The target is a Colossusvirus protein containing a translation elongation factor EFTs/EF1B dimerisation domain.

Target sequence: MSVGRISTYTHSDKITPNKGAAVVKVTCQTDFAAKTDEFIAFADKVAKFSFASLVVAGDISGWKQVIESFPDLEEERQALSKTLKETVTVEDIVILTL

Starting nanobody, numbered sequentially along the chain: QVKLEESGGGSVQTGGSLRLTCAASGRTSGIIVMGWFRQAPGKEREFVSGITWSSGVTGYADSVKGRFTISRDNAKNTVDLQMNSLKPEDTAIYYCAAFDLSSGGGPYELREYWGQGTQVTVSS

Predicted structure:
Amino acid sequence: MSVGRISTYTHSDKITPNKGAAVVKVTCQTDFAAKTDEFIAFADKVAKFSFASLVVAGDISGWKQVIESFPDLEEERQALSKTLKETVTVEDIVILTL
Amino acid sequence: QVKLEESGGGSVQTGGSLRLTCAASGRTSGIIVMGWFRQAPGKEREFVSGITWSSGVTGYADSVKGRFTISRDNAKNTVDLQMNSLKPEDTAIYYCAAFDLSSGGGPYELREYWGQGTQVTVSS
Repeated sequence: MSVGRISTYTHSDKITPNKGAAVVKVTCQTDFAAKTDEFIAFADKVAKFSFASLVVAGDISGWKQVIESFPDLEEERQALSKTLKETVTVEDIVILTL
Repeated sequence: QVKLEESGGGSVQTGGSLRLTCAASGRTSGIIVMGWFRQAPGKEREFVSGITWSSGVTGYADSVKGRFTISRDNAKNTVDLQMNSLKPEDTAIYYCAAFDLSSGGGPYELREYWGQGTQVTVSS
């Protein structure tokens, strides 16, 4: 079993609640790192930006495509890894839309 | 919040060109991506093209690659879609969309905005 966080973003508009979602798996090595505000905020941001990447790419198959759209996210991942002194990895991204 | 207004639609013959413009107004500082979608009668809305606001990374649906070009002007808060070599199959209402990472009801909320649409008609 991995250490880290499963973050979710559920997207709604004014007319249609829950019209789409992104689920992301972000891992590190210790429970202490996974419970930090910085790790949680990063994982939640990855879920939102993965969903937003659909407007640029039309579909998303993984982290590589997300960071092609939003290269600052890769810089943030690397900075977080350095701050925590752990390897922070975005392992999986799943997006569903109606 | 954010308001989007499309312009530049109209009627052209097959092989013709049109340039669509989407102007964003209001609190635009949080926009992270803008794009174009289209909907033909009786069909679902489909992705056409998009561009990231900060880095200018572009994407295109396979059906328009090589014919359409998206660009942005951050000073004017506009996104343009240059549509060349138009075909009858491109006939649709074209909608501008934006995702905004605004401070709406909470931090890092992703908000979706749409224009009213502009008609593009391509005749044979």

All structures and binding effects here are model predictions, and experiments might show something different.

What does V57F/G105P, in CDR2 and CDR3 respectively, do to the starting nanobody?

Result: The modelled interface improves, and this candidate becomes the current lead. The larger F57 keeps valine's contacts with target E68 and S69 and also reaches V56. Neither glycine nor proline at 105 steadily touches the target. The added packing is a plausible cause, though the substitutions are not tested separately.

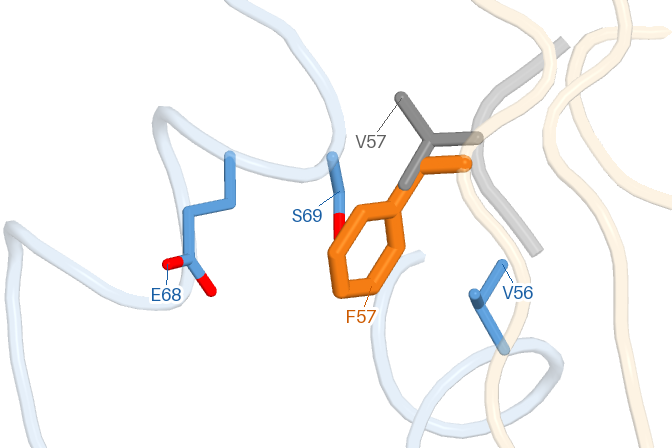
V57F beside target V56, E68 and S69, with the old side chain gray, the new one orange and target residues blue. These views use one predicted model apiece and draw its polar contacts as dashes; the text goes by what most predictions agree on, which may be fewer bonds.

How does T52S, which removes a methyl group in CDR2, compare with the current lead?

Result: It is expected to enhance affinity greatly and is carried forward. Threonine rests against target V56, S69 and F70. Serine touches only S69 but hydrogen-bonds to its backbone, while binder S55 gains a bond to the target's E68 backbone. The smaller residue probably lets CDR2 settle into a better bonding geometry.

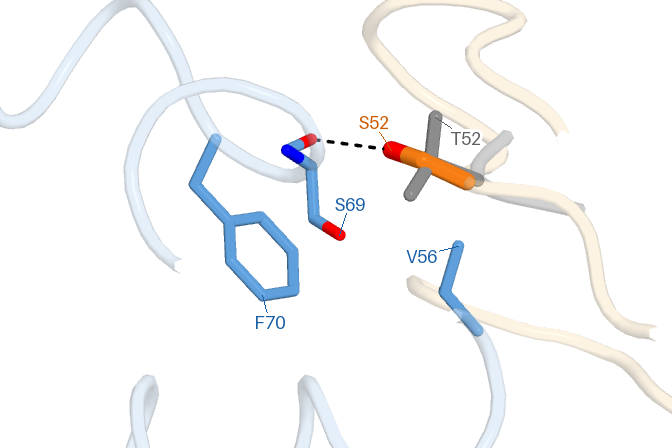
T52S with target V56, S69 and F70.

What follows from moving a side-chain branch in CDR3 with L110I?

Result: The modelled interface deteriorates, so leucine stays. Isoleucine keeps the contacts with target Y9, K48 and A52 and adds H11 and F51, but the residue's backbone hydrogen bond to Y9 disappears. Binder F99 also leaves target H11. These losses may outweigh the extra packing.

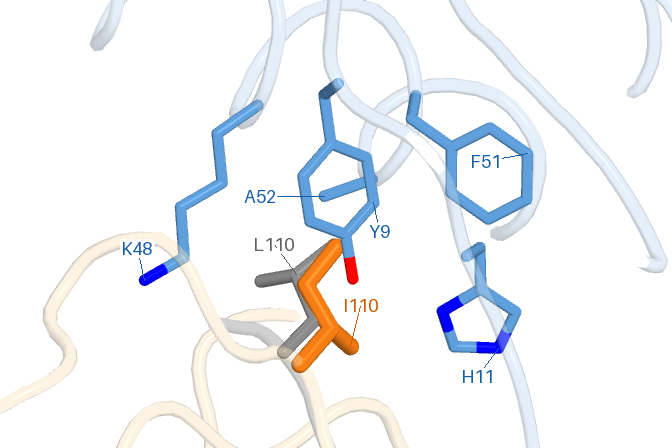
L110I among target Y9, H11, K48, F51 and A52.

What happens with S52T/L110F, in CDR2 and CDR3?

Result: Predicted affinity falls sharply, and the lead is unchanged. Binder residues 52 and 55 lose their bonds to the target backbone at S69 and E68, respectively. F110 adds contact with target F49 but gives up the bond to Y9. Reversing T52S probably explains much of this, leaving phenylalanine's share uncertain.

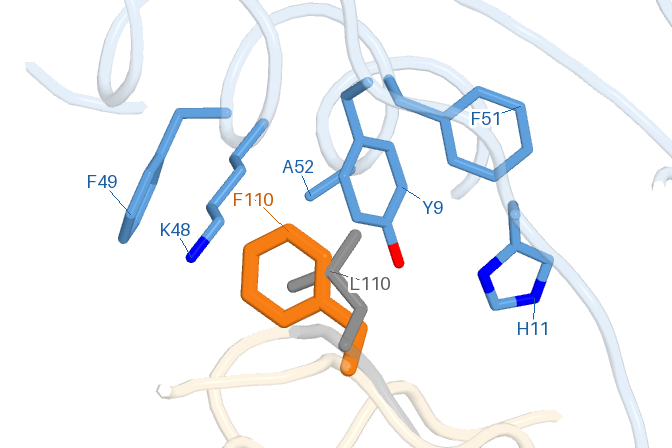
L110F near target Y9, K48, F49 and A52.

How does V33A/G35A/F57Y/E112L, spanning all three CDRs, fare?

Result: This candidate is expected to reduce affinity and is dropped. A35 gains contact with target V55, and Y57 hydrogen-bonds to target E68. However, A33 nearly loses valine's hold on target V55, V56 and F70, and uncharged L112 forfeits glutamate's hydrogen bond to target H11 and salt bridge with K19. Either loss could contribute.

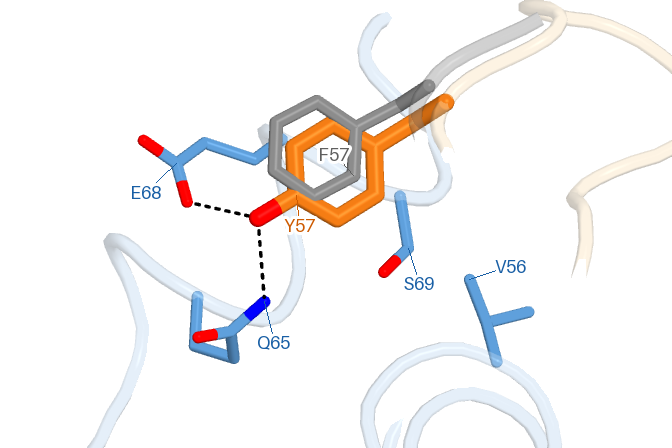
F57Y beside target V56, E68 and S69.

What is the effect of S55I/G59D/L101E/E112D, split between CDR2 and CDR3?

Result: The modelled interface deteriorates, and the lead stands. D59 reaches target A57, and E101 forms a salt bridge with target K48. But I55 has no hydroxyl to bond with the target backbone at E68 and S69, and the shorter D112 loses the bonds to target H11 and K19 while remaining near negatively charged D13. The new salt bridge apparently cannot compensate.

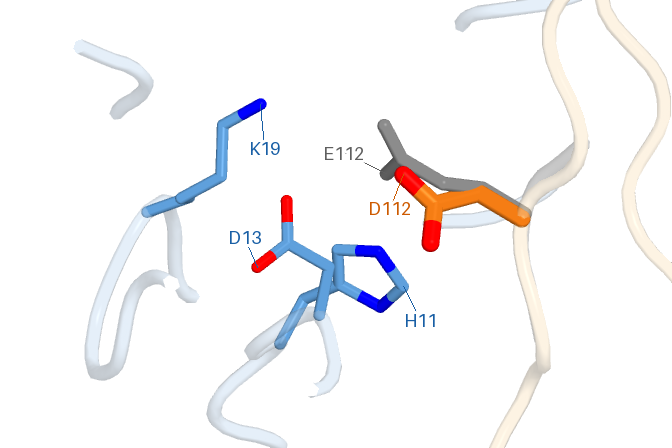
E112D with target H11, D13 and K19.

What does an added methyl group in CDR2, S54T, do?

Result: Predicted affinity is essentially unchanged, so serine is kept. Serine only grazes target S69 and F70, whereas threonine hydrogen-bonds to the S69 backbone. Binder S52 and S55 already bond there, which may leave little to gain.

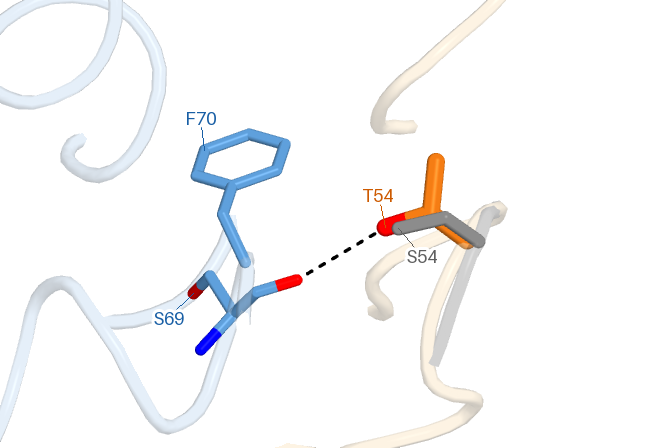
S54T near target S69 and F70.

How does V33A/F57S/E109R/L110F, with substitutions in every CDR, compare?

Result: The modelled interface deteriorates severely, and nothing is retained. A33 keeps target V55 but loses V56 and F70. S57 trades aromatic packing for a hydrogen bond to the target's E68 backbone. The R109 backbone bonds to target K48, while F110 loses target Y9 altogether. Reduced nonpolar contact is a likely cause, but no single substitution can be blamed.

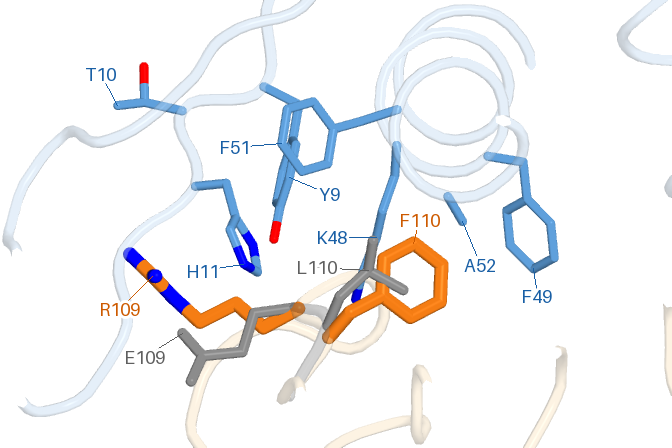
L110F and E109R near target Y9, K48, F49 and A52.

What comes of placing an aromatic ring in CDR2 with I51F?

Result: The modelled interface is about as good as before, and isoleucine remains. Both side chains merely brush target V56, although binder S54 now meets target F70. Position 51 seems to contribute little directly.

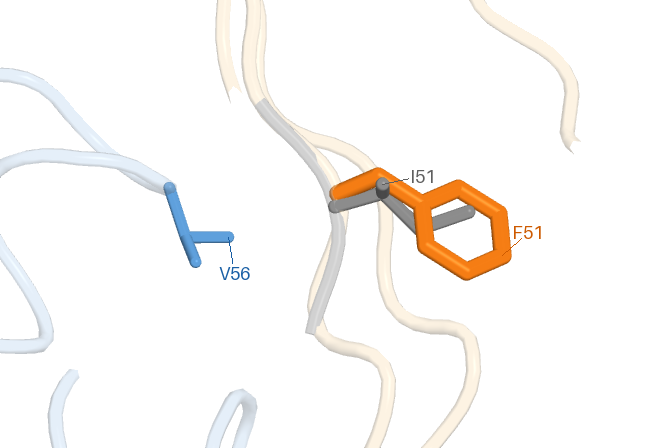
I51F with target V56.

What happens when CDR1 and CDR3 change together in G35N/P107V/E109R/L110I?

Result: The combination is expected to enhance affinity and becomes the current lead. Where glycine hardly touches target V55, N35 hydrogen-bonds to its backbone. Position 107 still has no steady contact, and R109 only skims target Y9 and K48. I110 exchanges target A52 for H11 and, unlike in L110I alone, keeps the backbone bond to Y9. Adding one bond while preserving the other may explain the gain, but credit cannot be divided.

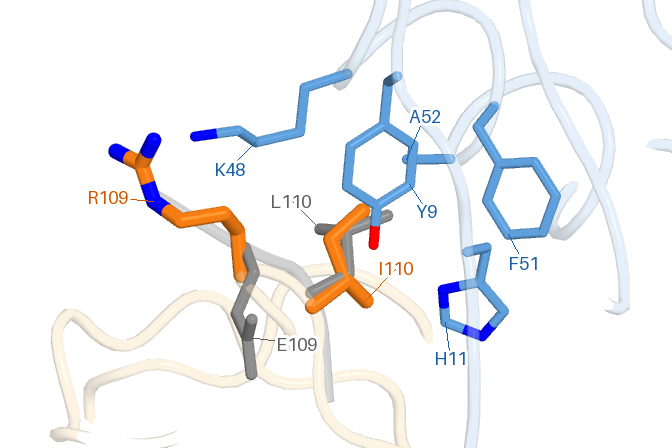
L110I and E109R near target Y9, H11, K48 and A52.

What does V33A in CDR1 do by itself to the new lead?

Result: A large drop in affinity is predicted, so valine stays. Valine fits against V55 and V56 on a target helix, which alanine can scarcely reach. Losing this hydrophobic fit is the likely cause, and it may also have hurt the earlier candidates containing V33A.

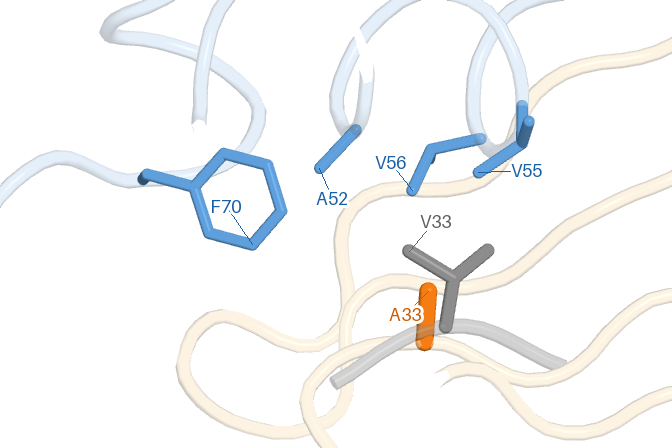
V33A facing target V55 and V56.

And how does V33A/L101M, which adds a CDR3 substitution, fare?

Result: The modelled interface again deteriorates greatly, leaving the lead in place. M101 touches target K48 and F49 as leucine does, while A33 retains only a faint contact with target V56. The missing valine is probably responsible.

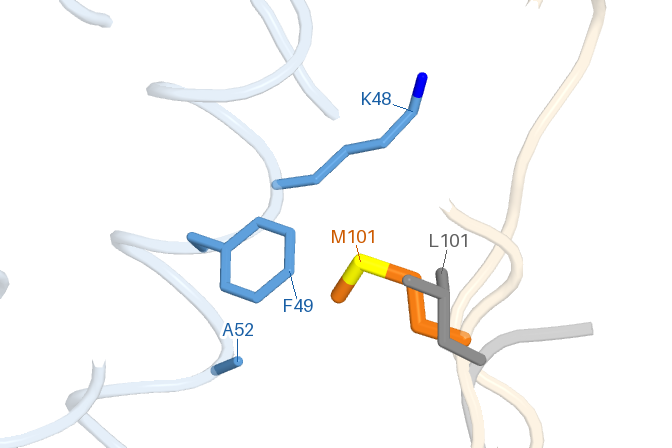
L101M beside target K48 and F49.

What is the effect of introducing a charge in CDR1 with M34E?

Result: It is expected to reduce affinity greatly and is discarded. Neither residue steadily touches the target, so the contacts do not explain this. The position usually points into a nanobody's core, where a charge could disturb the support for binder V33 and N35.

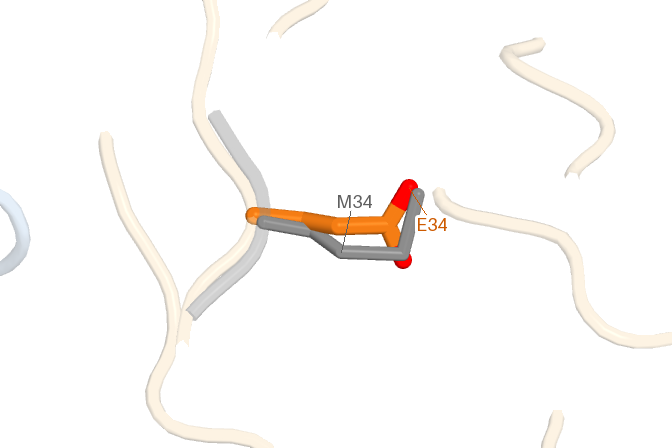
M34E, with no target residue close enough to be drawn.

What does L101M in CDR3 do on its own?

Result: Predicted affinity barely moves, and leucine is retained. Methionine, also nonpolar, keeps target F49, although both it and binder I110 lose contact with target K48. This tolerance supports V33A as the source of the loss in V33A/L101M.

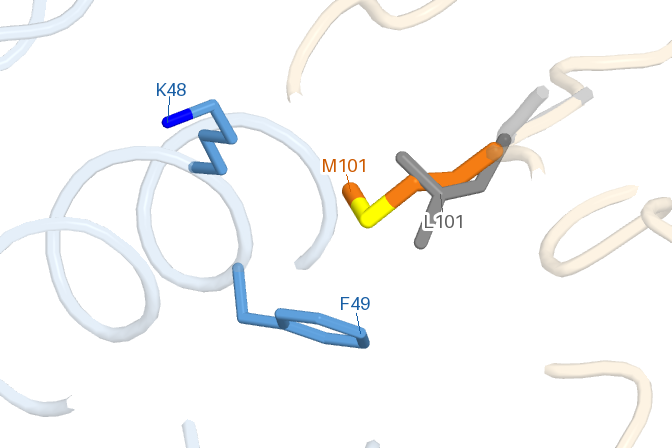
L101M with target K48 and F49.

How does exchanging a ring for an amide in CDR2, F57N, turn out?

Result: The modelled interface deteriorates sharply, so F57 stays. Phenylalanine lies against target E68 and S69, while asparagine touches only E68 and gains no hydrogen bond. Although these target residues are polar, they seem to suit a broad ring covering their surface.

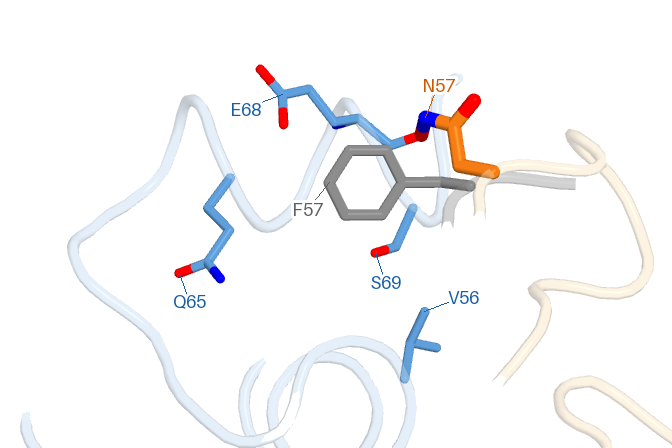
F57N beside target E68 and S69.

What follows from S55N/F99Y/I110L/E112D, in CDR2 and CDR3?

Result: Much lower affinity is predicted, and the lead holds. Y99 keeps target V55, adds H11 and hydrogen-bonds to N18. L110 preserves the bond to target Y9 but swaps H11 and K48 for A52. N55 bonds to the target backbone at E68 but no longer at S69, and D112 loses the salt bridge with target K19. These last losses are plausible causes, though neither is isolated.

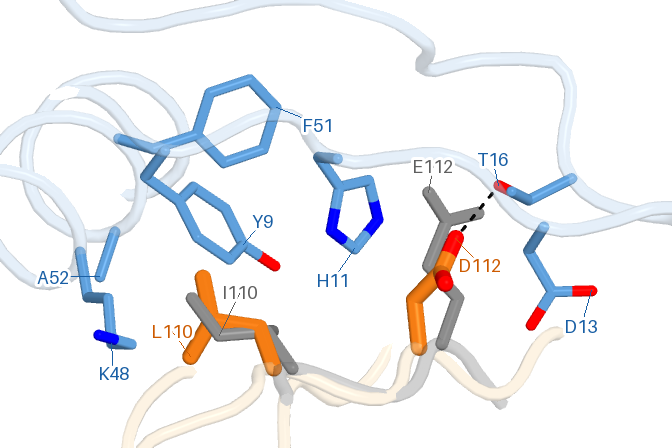
I110L and E112D near target Y9, H11, D13 and A52.

What happens when S55H puts an imidazole ring in CDR2?

Result: The modelled interface deteriorates drastically, and serine is kept. Serine bonds to the target backbone at E68 and S69 and touches P71. With histidine, no reliable binding arrangement emerges, so new contacts cannot be described. The ring may be too bulky for this close approach.

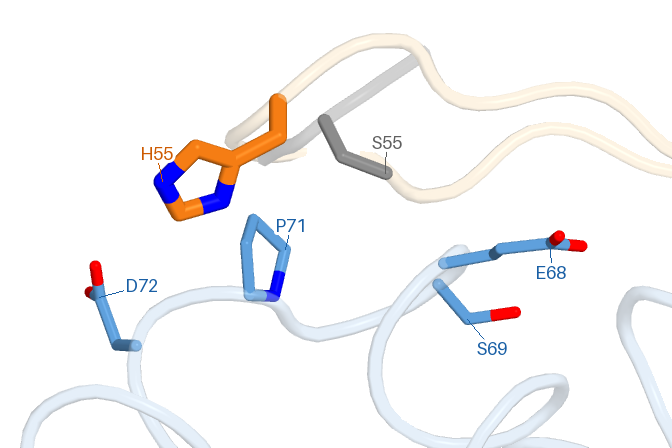
S55H near target E68, S69 and P71.

How does G50E, at the start of CDR2, compare with the current lead?

Result: It is expected to reduce affinity severely and is set aside. Glycine lies just within reach of target V56, while the glutamate candidate cannot be placed on the target with confidence. A long, charged side chain probably finds neither room nor a partner beside that nonpolar residue.

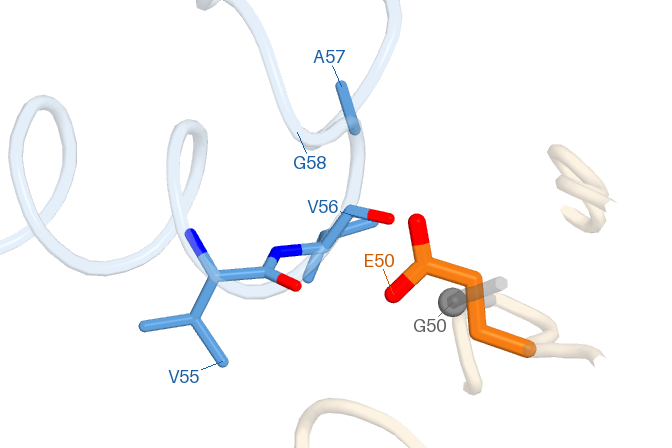
G50E near target V55, V56, A57 and G58.

What does F57T/E112D, in CDR2 and CDR3, do?

Result: Predicted affinity declines steeply, and the lead is unchanged. T57 bonds to the target's E68 backbone but loses the ring's packing on E68 and S69. D112 hardly reaches target H11 and loses the salt bridge with K19. Both shortened side chains may contribute.

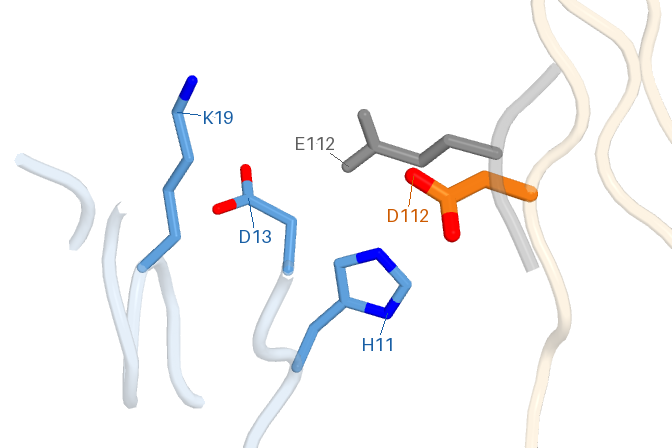
E112D near target H11, D13 and K19.

The best design overall carries G35N/T52S/V57F/G105P/P107V/E109R/L110I. Its modelled interface is confidently placed and greatly improved over the start.

Final sequence: QVKLEESGGGSVQTGGSLRLTCAASGRTSGIIVMNWFRQAPGKEREFVSGISWSSGFTGYADSVKGRFTISRDNAKNTVDLQMNSLKPEDTAIYYCAAFDLSSGPGVYRIREYWGQGTQVTVSS

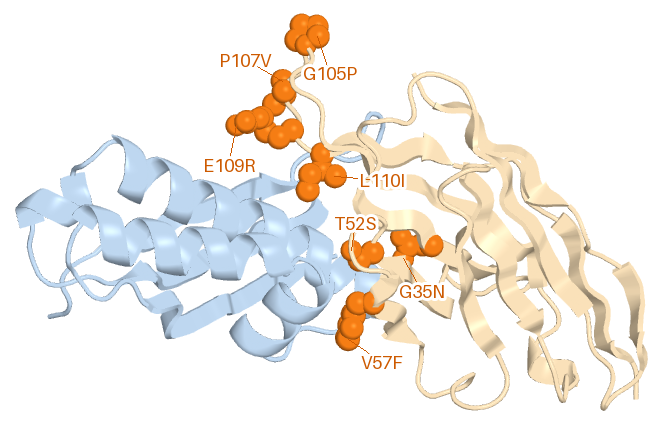
The final complex, with the target pale blue, the binder pale orange and side chains that differ from the start as orange spheres.

For this target, the predictions favor nonpolar cover over its V55 and V56, supplied by binder V33, F99 and framework F47, with N35 bonding to the V55 backbone. Around target E68 and S69, they favor small hydroxyl side chains at binder positions 52 and 55 and a phenylalanine ring at 57.

In CDR3, leucine or methionine at 101 suits target F49. Position 110 appears to need an aliphatic residue that preserves the backbone bond to target Y9, with the choice of leucine or isoleucine depending on the surrounding sequence. Glutamate at 112 has the reach for both target H11 and K19, although its replacements are tested only in combinations.

The predictions argue against shrinking binder V33, putting a small polar residue in place of F57, adding bulk at 52 or 55, and introducing glutamate at 34 or 50. They favor keeping these close fits intact, since a new hydrogen bond or salt bridge elsewhere often fails to make up for losing them.